Substitutions in an antibody Fv against the von Hippel-Lindau protein

Target, the von Hippel-Lindau disease tumor suppressor from a cartilaginous fish: MPEDVSGRPGEAAPLGPLRSHDSCEPSYVTFCNCTGRSVKPVWINYRGEPVPYSTMAAQSGRRMTTYFGHPWMFRDAVSDDRLLVNGHEVFVPPTGQVNEIGQPCYIMVKITIPVYTLKERCLQVVRSLVKREDYRNLEIVGSLYDELEDQPQILKDLERIQKQLAEREETLADRESP

Starting Fv: VH: QVQLQESGAEVMKPGASVKISCKATGYDVTDFLHEWVKQRPGHGLEWIGEIFIKRGWTYYNEKFKGKATFTADTSSNTAYMQLSSLTSEDSAVYYCARHTLGDYYWGQGTTLTVSS VL: DIELTQSPATLSVTPGDSVSLSCRASQSIFDDLHWYQQKSHESPRLLIKYTDDLESGIPSRFSGSGSGTDFTLSINSVETEDFGMYFCQQGSDLTFTFGGGTKLEIK

Structure prediction before any mutation:
Amino acid sequence: MPEDVSGRPGEAAPLGPLRSHDSCEPSYVTFCNCTGRSVKPVWINYRGEPVPYSTMAAQSGRRMTTYFGHPWMFRDAVSDDRLLVNGHEVFVPPTGQVNEIGQPCYIMVKITIPVYTLKERCLQVVRSLVKREDYRNLEIVGSLYDELEDQPQILKDLERIQKQLAEREETLADRESP
Amino acid sequence: QVQLQESGAEVMKPGASVKISCKATGYDVTDFLHEWVKQRPGHGLEWIGEIFIKRGWTYYNEKFKGKATFTADTSSNTAYMQLSSLTSEDSAVYYCARHTLGDYYWGQGTTLTVSS
Amino acid sequence: DIELTQSPATLSVTPGDSVSLSCRASQSIFDDLHWYQQKSHESPRLLIKYTDDLESGIPSRFSGSGSGTDFTLSINSVETEDFGMYFCQQGSDLTFTFGGGTKLEIK
């Protein structure tokens, strides 16, 4: 939400189990953009909503204080293509650590490109060269128009993840009655 | 509503100690990382260090080790910075600030004057 | 510690002029350079984070550029409310440091 980027719990229920919690134990990370893309870090707030942070340039690093259990996702800043963080779609920072003299210990968190199929890579290239309103003017197989128009969107991916996690929680709750 | 209210201006003699307060309103002071910053005319801003009260984690800029000590009183929801062995170089405005992913709140500043 | 050197120390301009403020780091800080504005008797105000990302609510006449060790804050067509102190700050090291500041004043 633009007006409330924190998304603090209140009268509205969280969108799903993937969310930040009120406790803000620091977790010290260095996000490393190991891609040739501009990367948008996205914090998942207390209501489970995506909150974008400043874009990271290709091959750059960003030292951050984040918080234990506060989930992050990473997207191509231009196309919203899904990227990986330490090989996964979501990064959940661990408990922070300090050394013997109290200095924060920063852990490396790598952002990388997933292995795209040839078709998906081709769709990405077409989307980068052709405006959305012009997709159906291309002389291509008709089924590809729908695929081009089905652009990457973080909200679609987040909804899928929220549903998967909600289903796992239901399964675990059923097991509590052995 | 998040607010940080610092203690009022202080006039101190050399060699004394002073304790500057930073009262948090609208949140639990133990749940967030707090930072302290010094500003002297003509010297810009200097980061003093940070505290995470819940875990007792403190980290000081090397320049301020032995000068500054961070403490807190959780019952009054207040962070403190004590400055020891005051000299005229400690005359400055001191800010406390709260760091989060969504925001960065600053206190209004505490003016410290150290004079004979 | 990473030293940040700001220049010039004072910049006297007429409203409507365009200006550039320089910040140089003693070692590479990648893009981890932030700009603050401070008016008399006020707390600092974040203008730009990570070199070129304008903070919400900051006028578009402000912009940032640079990388590595050399960074610039630009103000296109200075307005009277823009006069004051400007500080750069790096977050690349465990100990955050600020530049000495540039005073923007009316000519």

HC and LC mark the binder's heavy and light chains, and numbering is sequential along each chain. All structures and outcomes here are computed predictions, with no experiment behind them.

The site is mostly strands, flanked by loops. At the start, HC F32, F52 and W57 cover target C24 to P26, and HC R55 forms a salt bridge with target E25. HC L101 sits among target W43, Y53, Y67 and W72, while the LC loops meet target S54, R62, R63, Q103 and Y106. Each mutant is made from, and compared with, the best design so far, called the parent.

1. With HC D31P/Y59G, predicted affinity falls sharply. In the parent, HC D31 only grazes target C24, while HC Y59 lies against target Q103 and P104. The mutant has no reliable pose to inspect. Proline may distort CDR-H1, and glycine removes a packing ring, but the two effects cannot be separated. The parent stays.

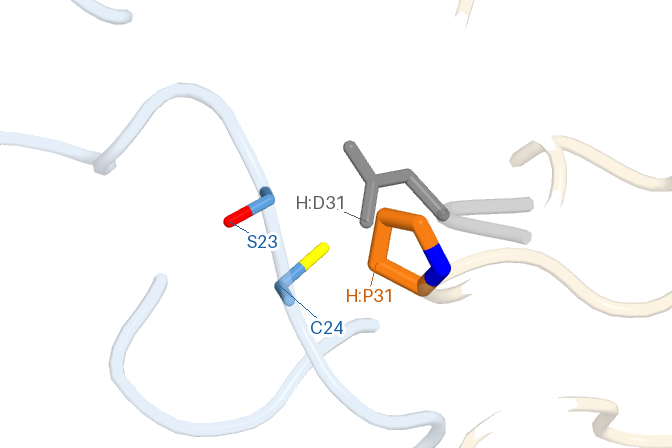
HC D31P near target S23 and C24, with the old side chain gray, the new one orange and target residues blue. These views use one predicted model apiece and draw its polar contacts as dashes; the text goes by what most predictions agree on, which may be fewer bonds.

2. The HC F52W/H99S change seems to hurt modelled binding badly. HC F52 normally covers target C24, E25 and P26, and HC H99 makes a backbone hydrogen bond to target Y67. Again the mutant cannot be placed with confidence. Tryptophan may be too bulky, or serine too small to support CDR-H3. Neither is kept.

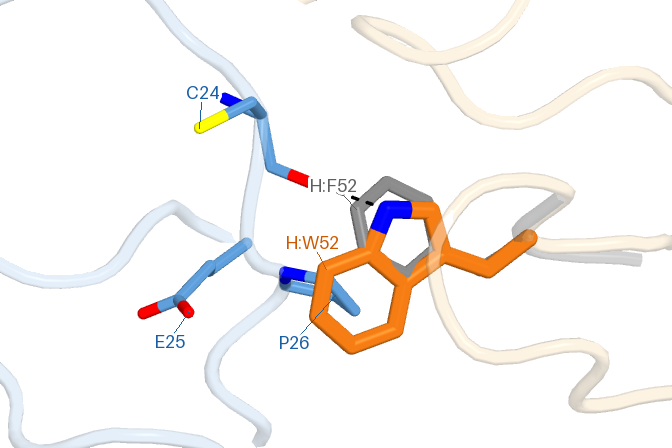
HC F52W beside target C24, E25 and P26.

3. Following HC W57V, the Fv is expected to bind about as tightly as the parent. The tryptophan rests on target P26, G96 and V98, whereas valine finds no lasting contact, and HC Y59 also comes off target P104. That packing apparently adds little net benefit. HC W57 remains.

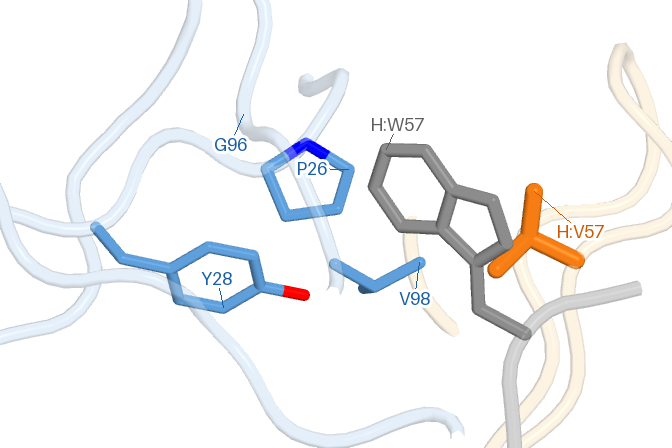
HC W57V with target P26, Y28, G96 and V98.

4. With LC G91S, computed affinity rises. Glycine and serine both just brush target R63, and HC L101 loses its packing on target Y53, so the contacts do not explain the gain. Serine may steady CDR-L3 by restricting its backbone. This mutant becomes the parent.

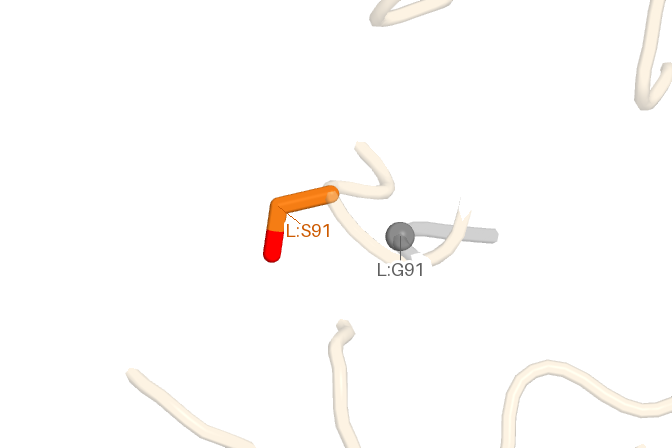
LC G91S, with no target residue near enough to draw.

5. The combination of HC G102D and LC D32N seems to help predicted binding. Both positions go from marginal contact to real packing, HC D102 on target W43 and LC N32 on target R62. HC L101 regains target Y53 and LC L94 picks up target P104, although HC W57 leaves target Q97. A closer fit is a plausible cause, but this mutant alone cannot divide the credit. Both substitutions carry forward.

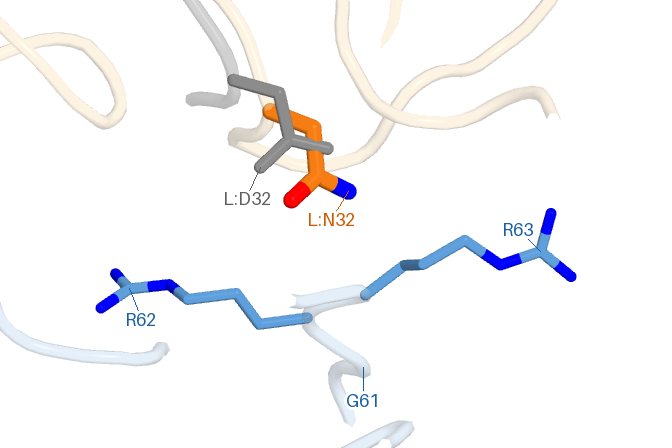
LC D32N next to target G61, R62 and R63.

6. Following LC Y50T, the Fv is predicted to bind far less tightly. In the parent, this CDR-L2 tyrosine packs against target Y53, R62 and M64 and has a backbone hydrogen bond with target S54. Threonine manages only a glancing contact with that serine. A short, branched side chain probably cannot fill the space the ring occupies, and LC Y50 stays.

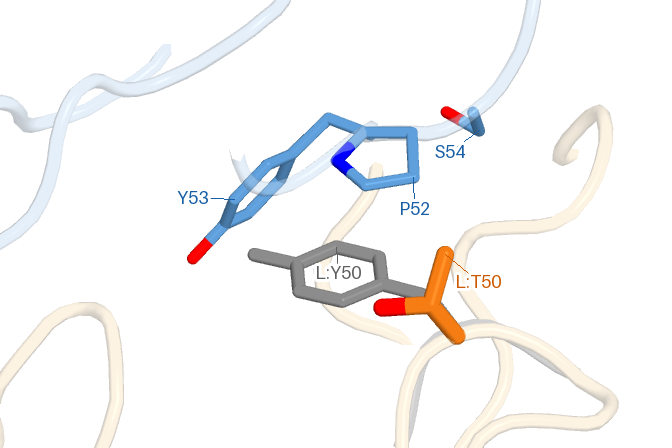
LC Y50T with target P52, Y53 and S54, the old binder superposed on the new pose.

7. With HC D102A, modelled affinity stays about where it was. Alanine leans on target W43 as aspartate does, suggesting that this contact needs no carboxylate. A hydrogen bond from LC D52 to target S54 disappears at no evident cost. The parent is unchanged.

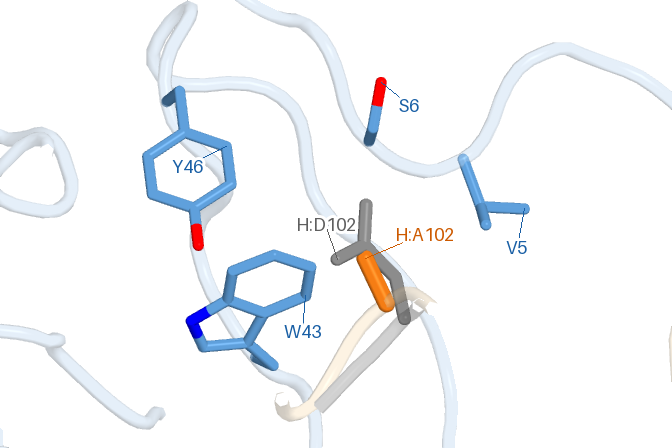
HC D102A among target V5, S6, W43 and Y46.

8. The LC F30W/S92Y change seems to improve computed binding. LC F30 touches target S60, whereas the larger tryptophan spreads over target T30, G61 and R62. LC Y92 keeps the serine's backbone hydrogen bond to target R63 and adds packing against that residue. Aromatic rings suit the long, flat-tipped side chain of arginine, which may explain the gain, though neither substitution is tried alone. Both enter the parent.

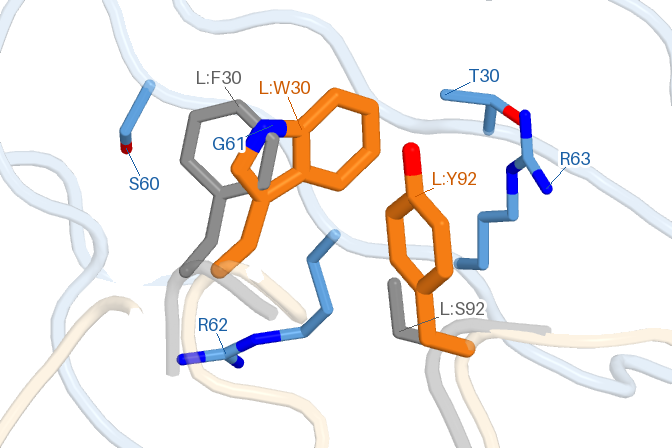
LC F30W/S92Y with target T30, S60, G61, R62 and R63.

9. Following HC H99E, expected binding is about as tight as the parent's. Histidine makes both a backbone hydrogen bond and a further one to target Y67, and glutamate preserves only the former. The imidazole's bond therefore looks dispensable, but with no gain the parent keeps HC H99.

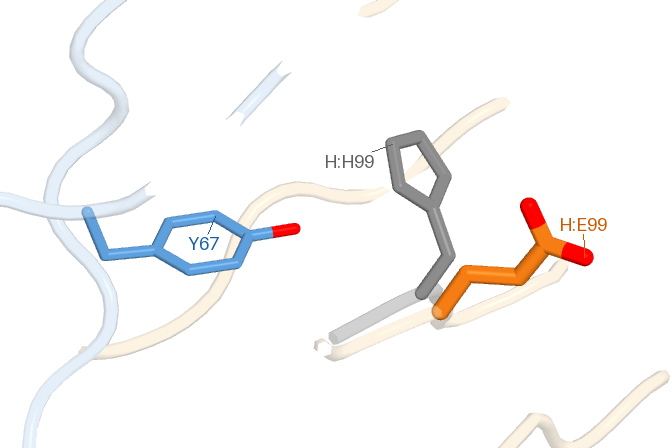
HC H99E beside target Y67.

10. With HC D102G, predicted affinity falls. This reversion removes the packing on target W43. LC N32 also loses its packing on target R63, and HC R98 comes close to target R8, pairing two positive charges. Since alanine is tolerated, the position seems to need at least a small side chain, whether for contact or to limit loop flexibility. HC D102 is retained.

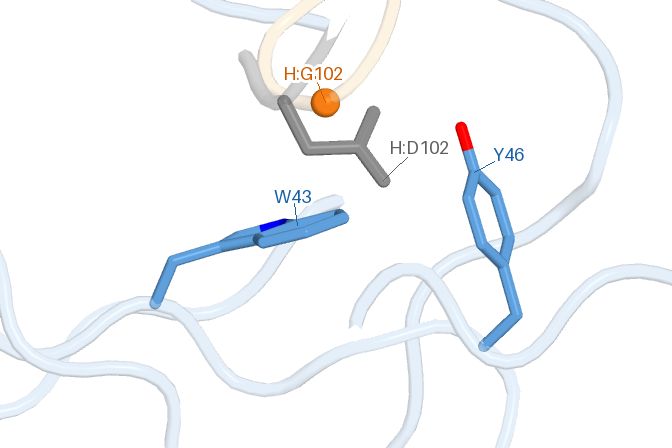
HC D102G near target W43 and Y46.

11. The pairing of HC F52G and LC Y50F seems to do little to modelled binding. LC F50 still packs against target Y53, R62 and M64, without the hydrogen bond to target S54, so the ring probably matters more than the hydroxyl. HC G52 gives up target E25 and P26, while HC F32 and W57 lose target C24 and G96, respectively. HC D31 shifts to bond with the backbone of target S23 and touch target D22, despite their like charges, which may offset some losses. The parent stands.

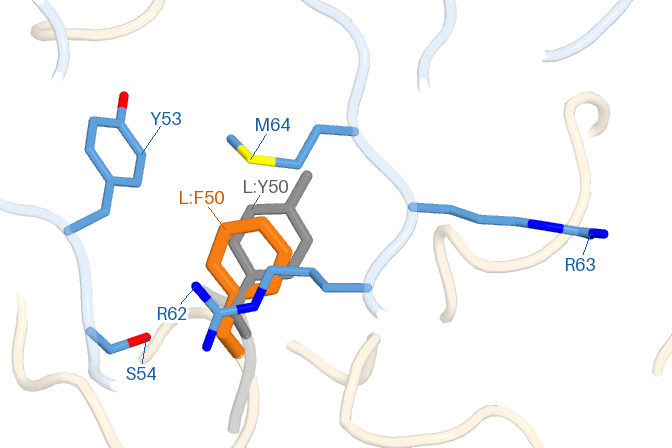
LC Y50F with target Y53, S54, R62, R63 and M64.

12. Following LC Y50F/D53V, the Fv is expected to bind less tightly. The ring keeps its packing and valine still touches target S54, but LC positions 50, 52 and 53 all lose their hydrogen bonds to that serine. LC N32 also stops packing against target R63. Because LC Y50F is tolerated in mutant 11, albeit with a different partner, the valine or the combined loss of polar contacts is the likelier cause. Both substitutions are dropped.

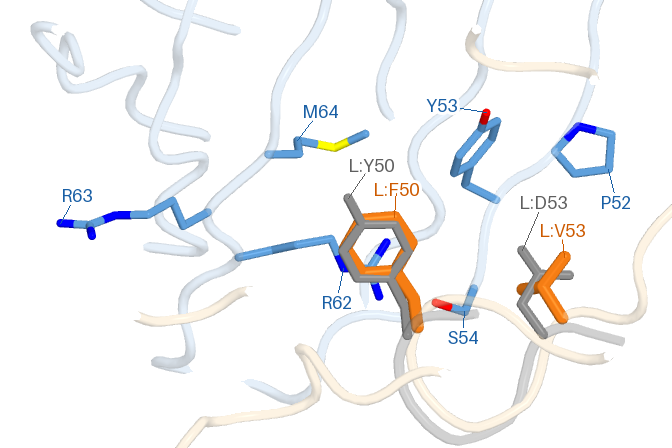
LC Y50F/D53V facing target P52 to S54 and R62 to M64.

13. With HC D31F/D102A, computed affinity is essentially unchanged. HC F31 reproduces the aspartate's packing on target S23 and its backbone-to-backbone hydrogen bond with target C24, and HC A102 still meets target W43. A main-chain bond can survive very different side chains, which probably accounts for the tolerance at HC 31. Neither substitution is adopted.

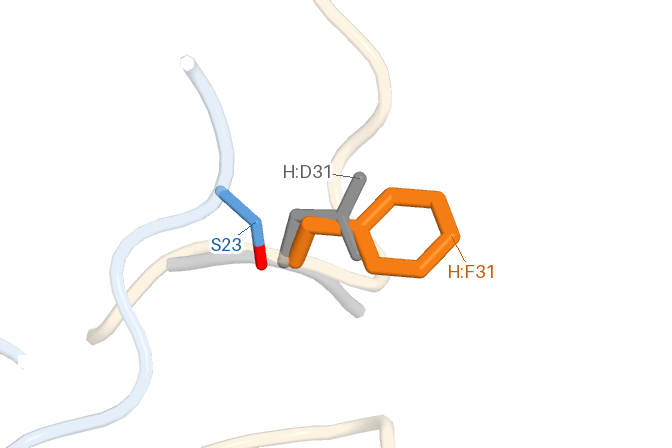
HC D31F next to target S23.

14. The LC F96P change seems to make no real difference to predicted binding. Neither residue holds a contact with the target, and CDR-L3 apparently accommodates proline at this point. LC F96 stays.

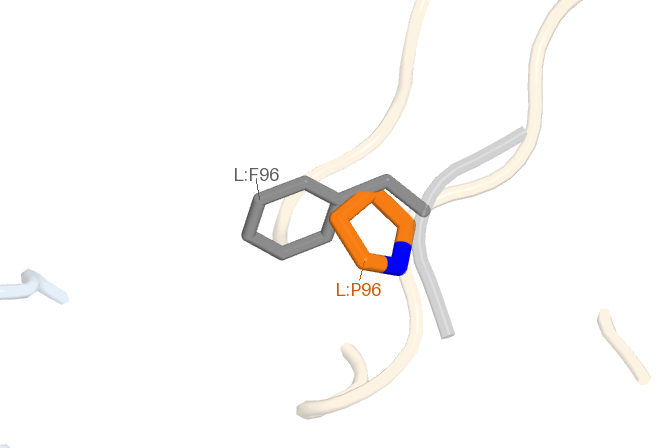
LC F96P, with no target residue close enough to show.

15. Following LC D52F, the Fv is modelled to bind about as well as the parent. The aspartate's hydrogen bond to target S54 gives way to a faint contact from phenylalanine. As in mutant 7, this one bond appears expendable, perhaps because LC Y50 and D53 also hold that serine. The parent is kept.

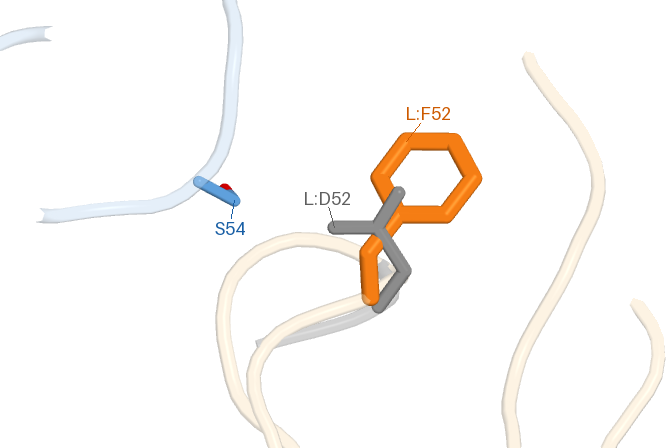
LC D52F beside target S54.

16. With HC F32L and LC L94F, predicted affinity holds roughly level. Leucine takes over the packing on target C24. LC F94 keeps target P104 and Y106 while trading target Q103 for Y28, and HC K54 gains a hydrogen bond to target S23. These look like even exchanges of hydrophobic surface, and neither carries forward.

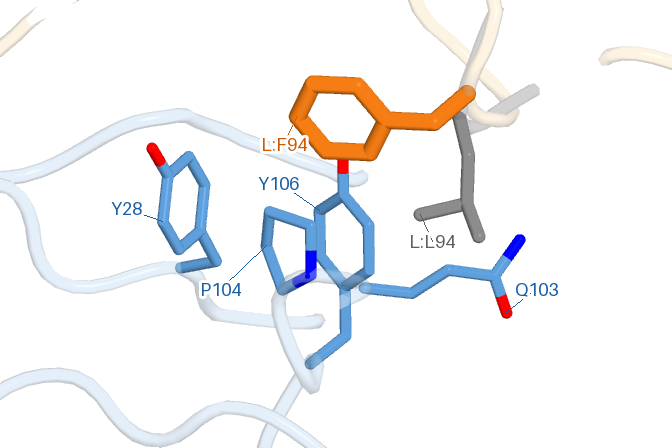
LC L94F among target Y28, Q103, P104 and Y106.

17. The HC D102I change seems to hurt computed binding. Isoleucine keeps the contact with target W43 and adds target S6 and R8, yet LC W30 loses target R62. The bulkier, branched side chain may nudge the Fv out of its best fit, so extra local contact need not help. The parent keeps HC D102.

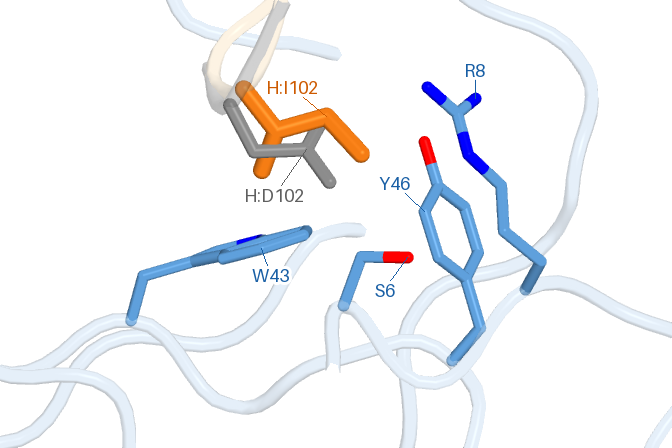
HC D102I with target S6, R8, W43 and Y46.

The best design overall is mutant 8, which carries HC G102D and LC F30W/D32N/G91S/S92Y and is predicted to bind far better than the starting Fv.

Final Fv: VH: QVQLQESGAEVMKPGASVKISCKATGYDVTDFLHEWVKQRPGHGLEWIGEIFIKRGWTYYNEKFKGKATFTADTSSNTAYMQLSSLTSEDSAVYYCARHTLDDYYWGQGTTLTVSS VL: DIELTQSPATLSVTPGDSVSLSCRASQSIWDNLHWYQQKSHESPRLLIKYTDDLESGIPSRFSGSGSGTDFTLSINSVETEDFGMYFCQQSYDLTFTFGGGTKLEIK

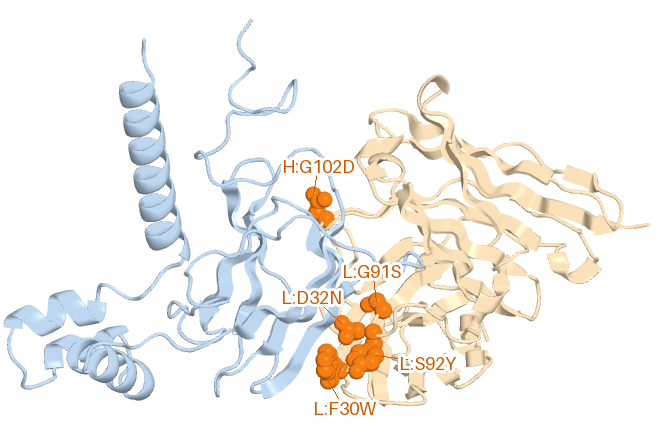
The final complex, with the target pale blue, the binder pale orange and side chains that differ from the start as orange spheres.

For this target, the predictions favor aromatic LC side chains over the strand running from target G61 to M64. The clearest case is LC 50, where tyrosine or phenylalanine reaches target Y53, R62 and M64. LC W30 and Y92 help as a pair, and LC S91 helps for reasons the contacts leave open. LC N32 bonds to the backbone of target R63 in the final model, though its own contribution is not isolated. Target S54 appears to want some hydrogen bonding, with LC D53 worth keeping and LC D52 replaceable.

On the HC side, the predictions favor a small side chain at 102, aspartate or alanine, against target W43. HC L101 in the target's aromatic cluster and the salt bridge from HC R55 to target E25 are present at both start and finish, but neither residue is varied. HC 31, 32 and 57 and LC 94 and 96 allow some latitude. The substitutions to avoid are threonine at LC 50 and glycine or isoleucine at HC 102, along with the pairs LC Y50F/D53V, HC D31P/Y59G and HC F52W/H99S.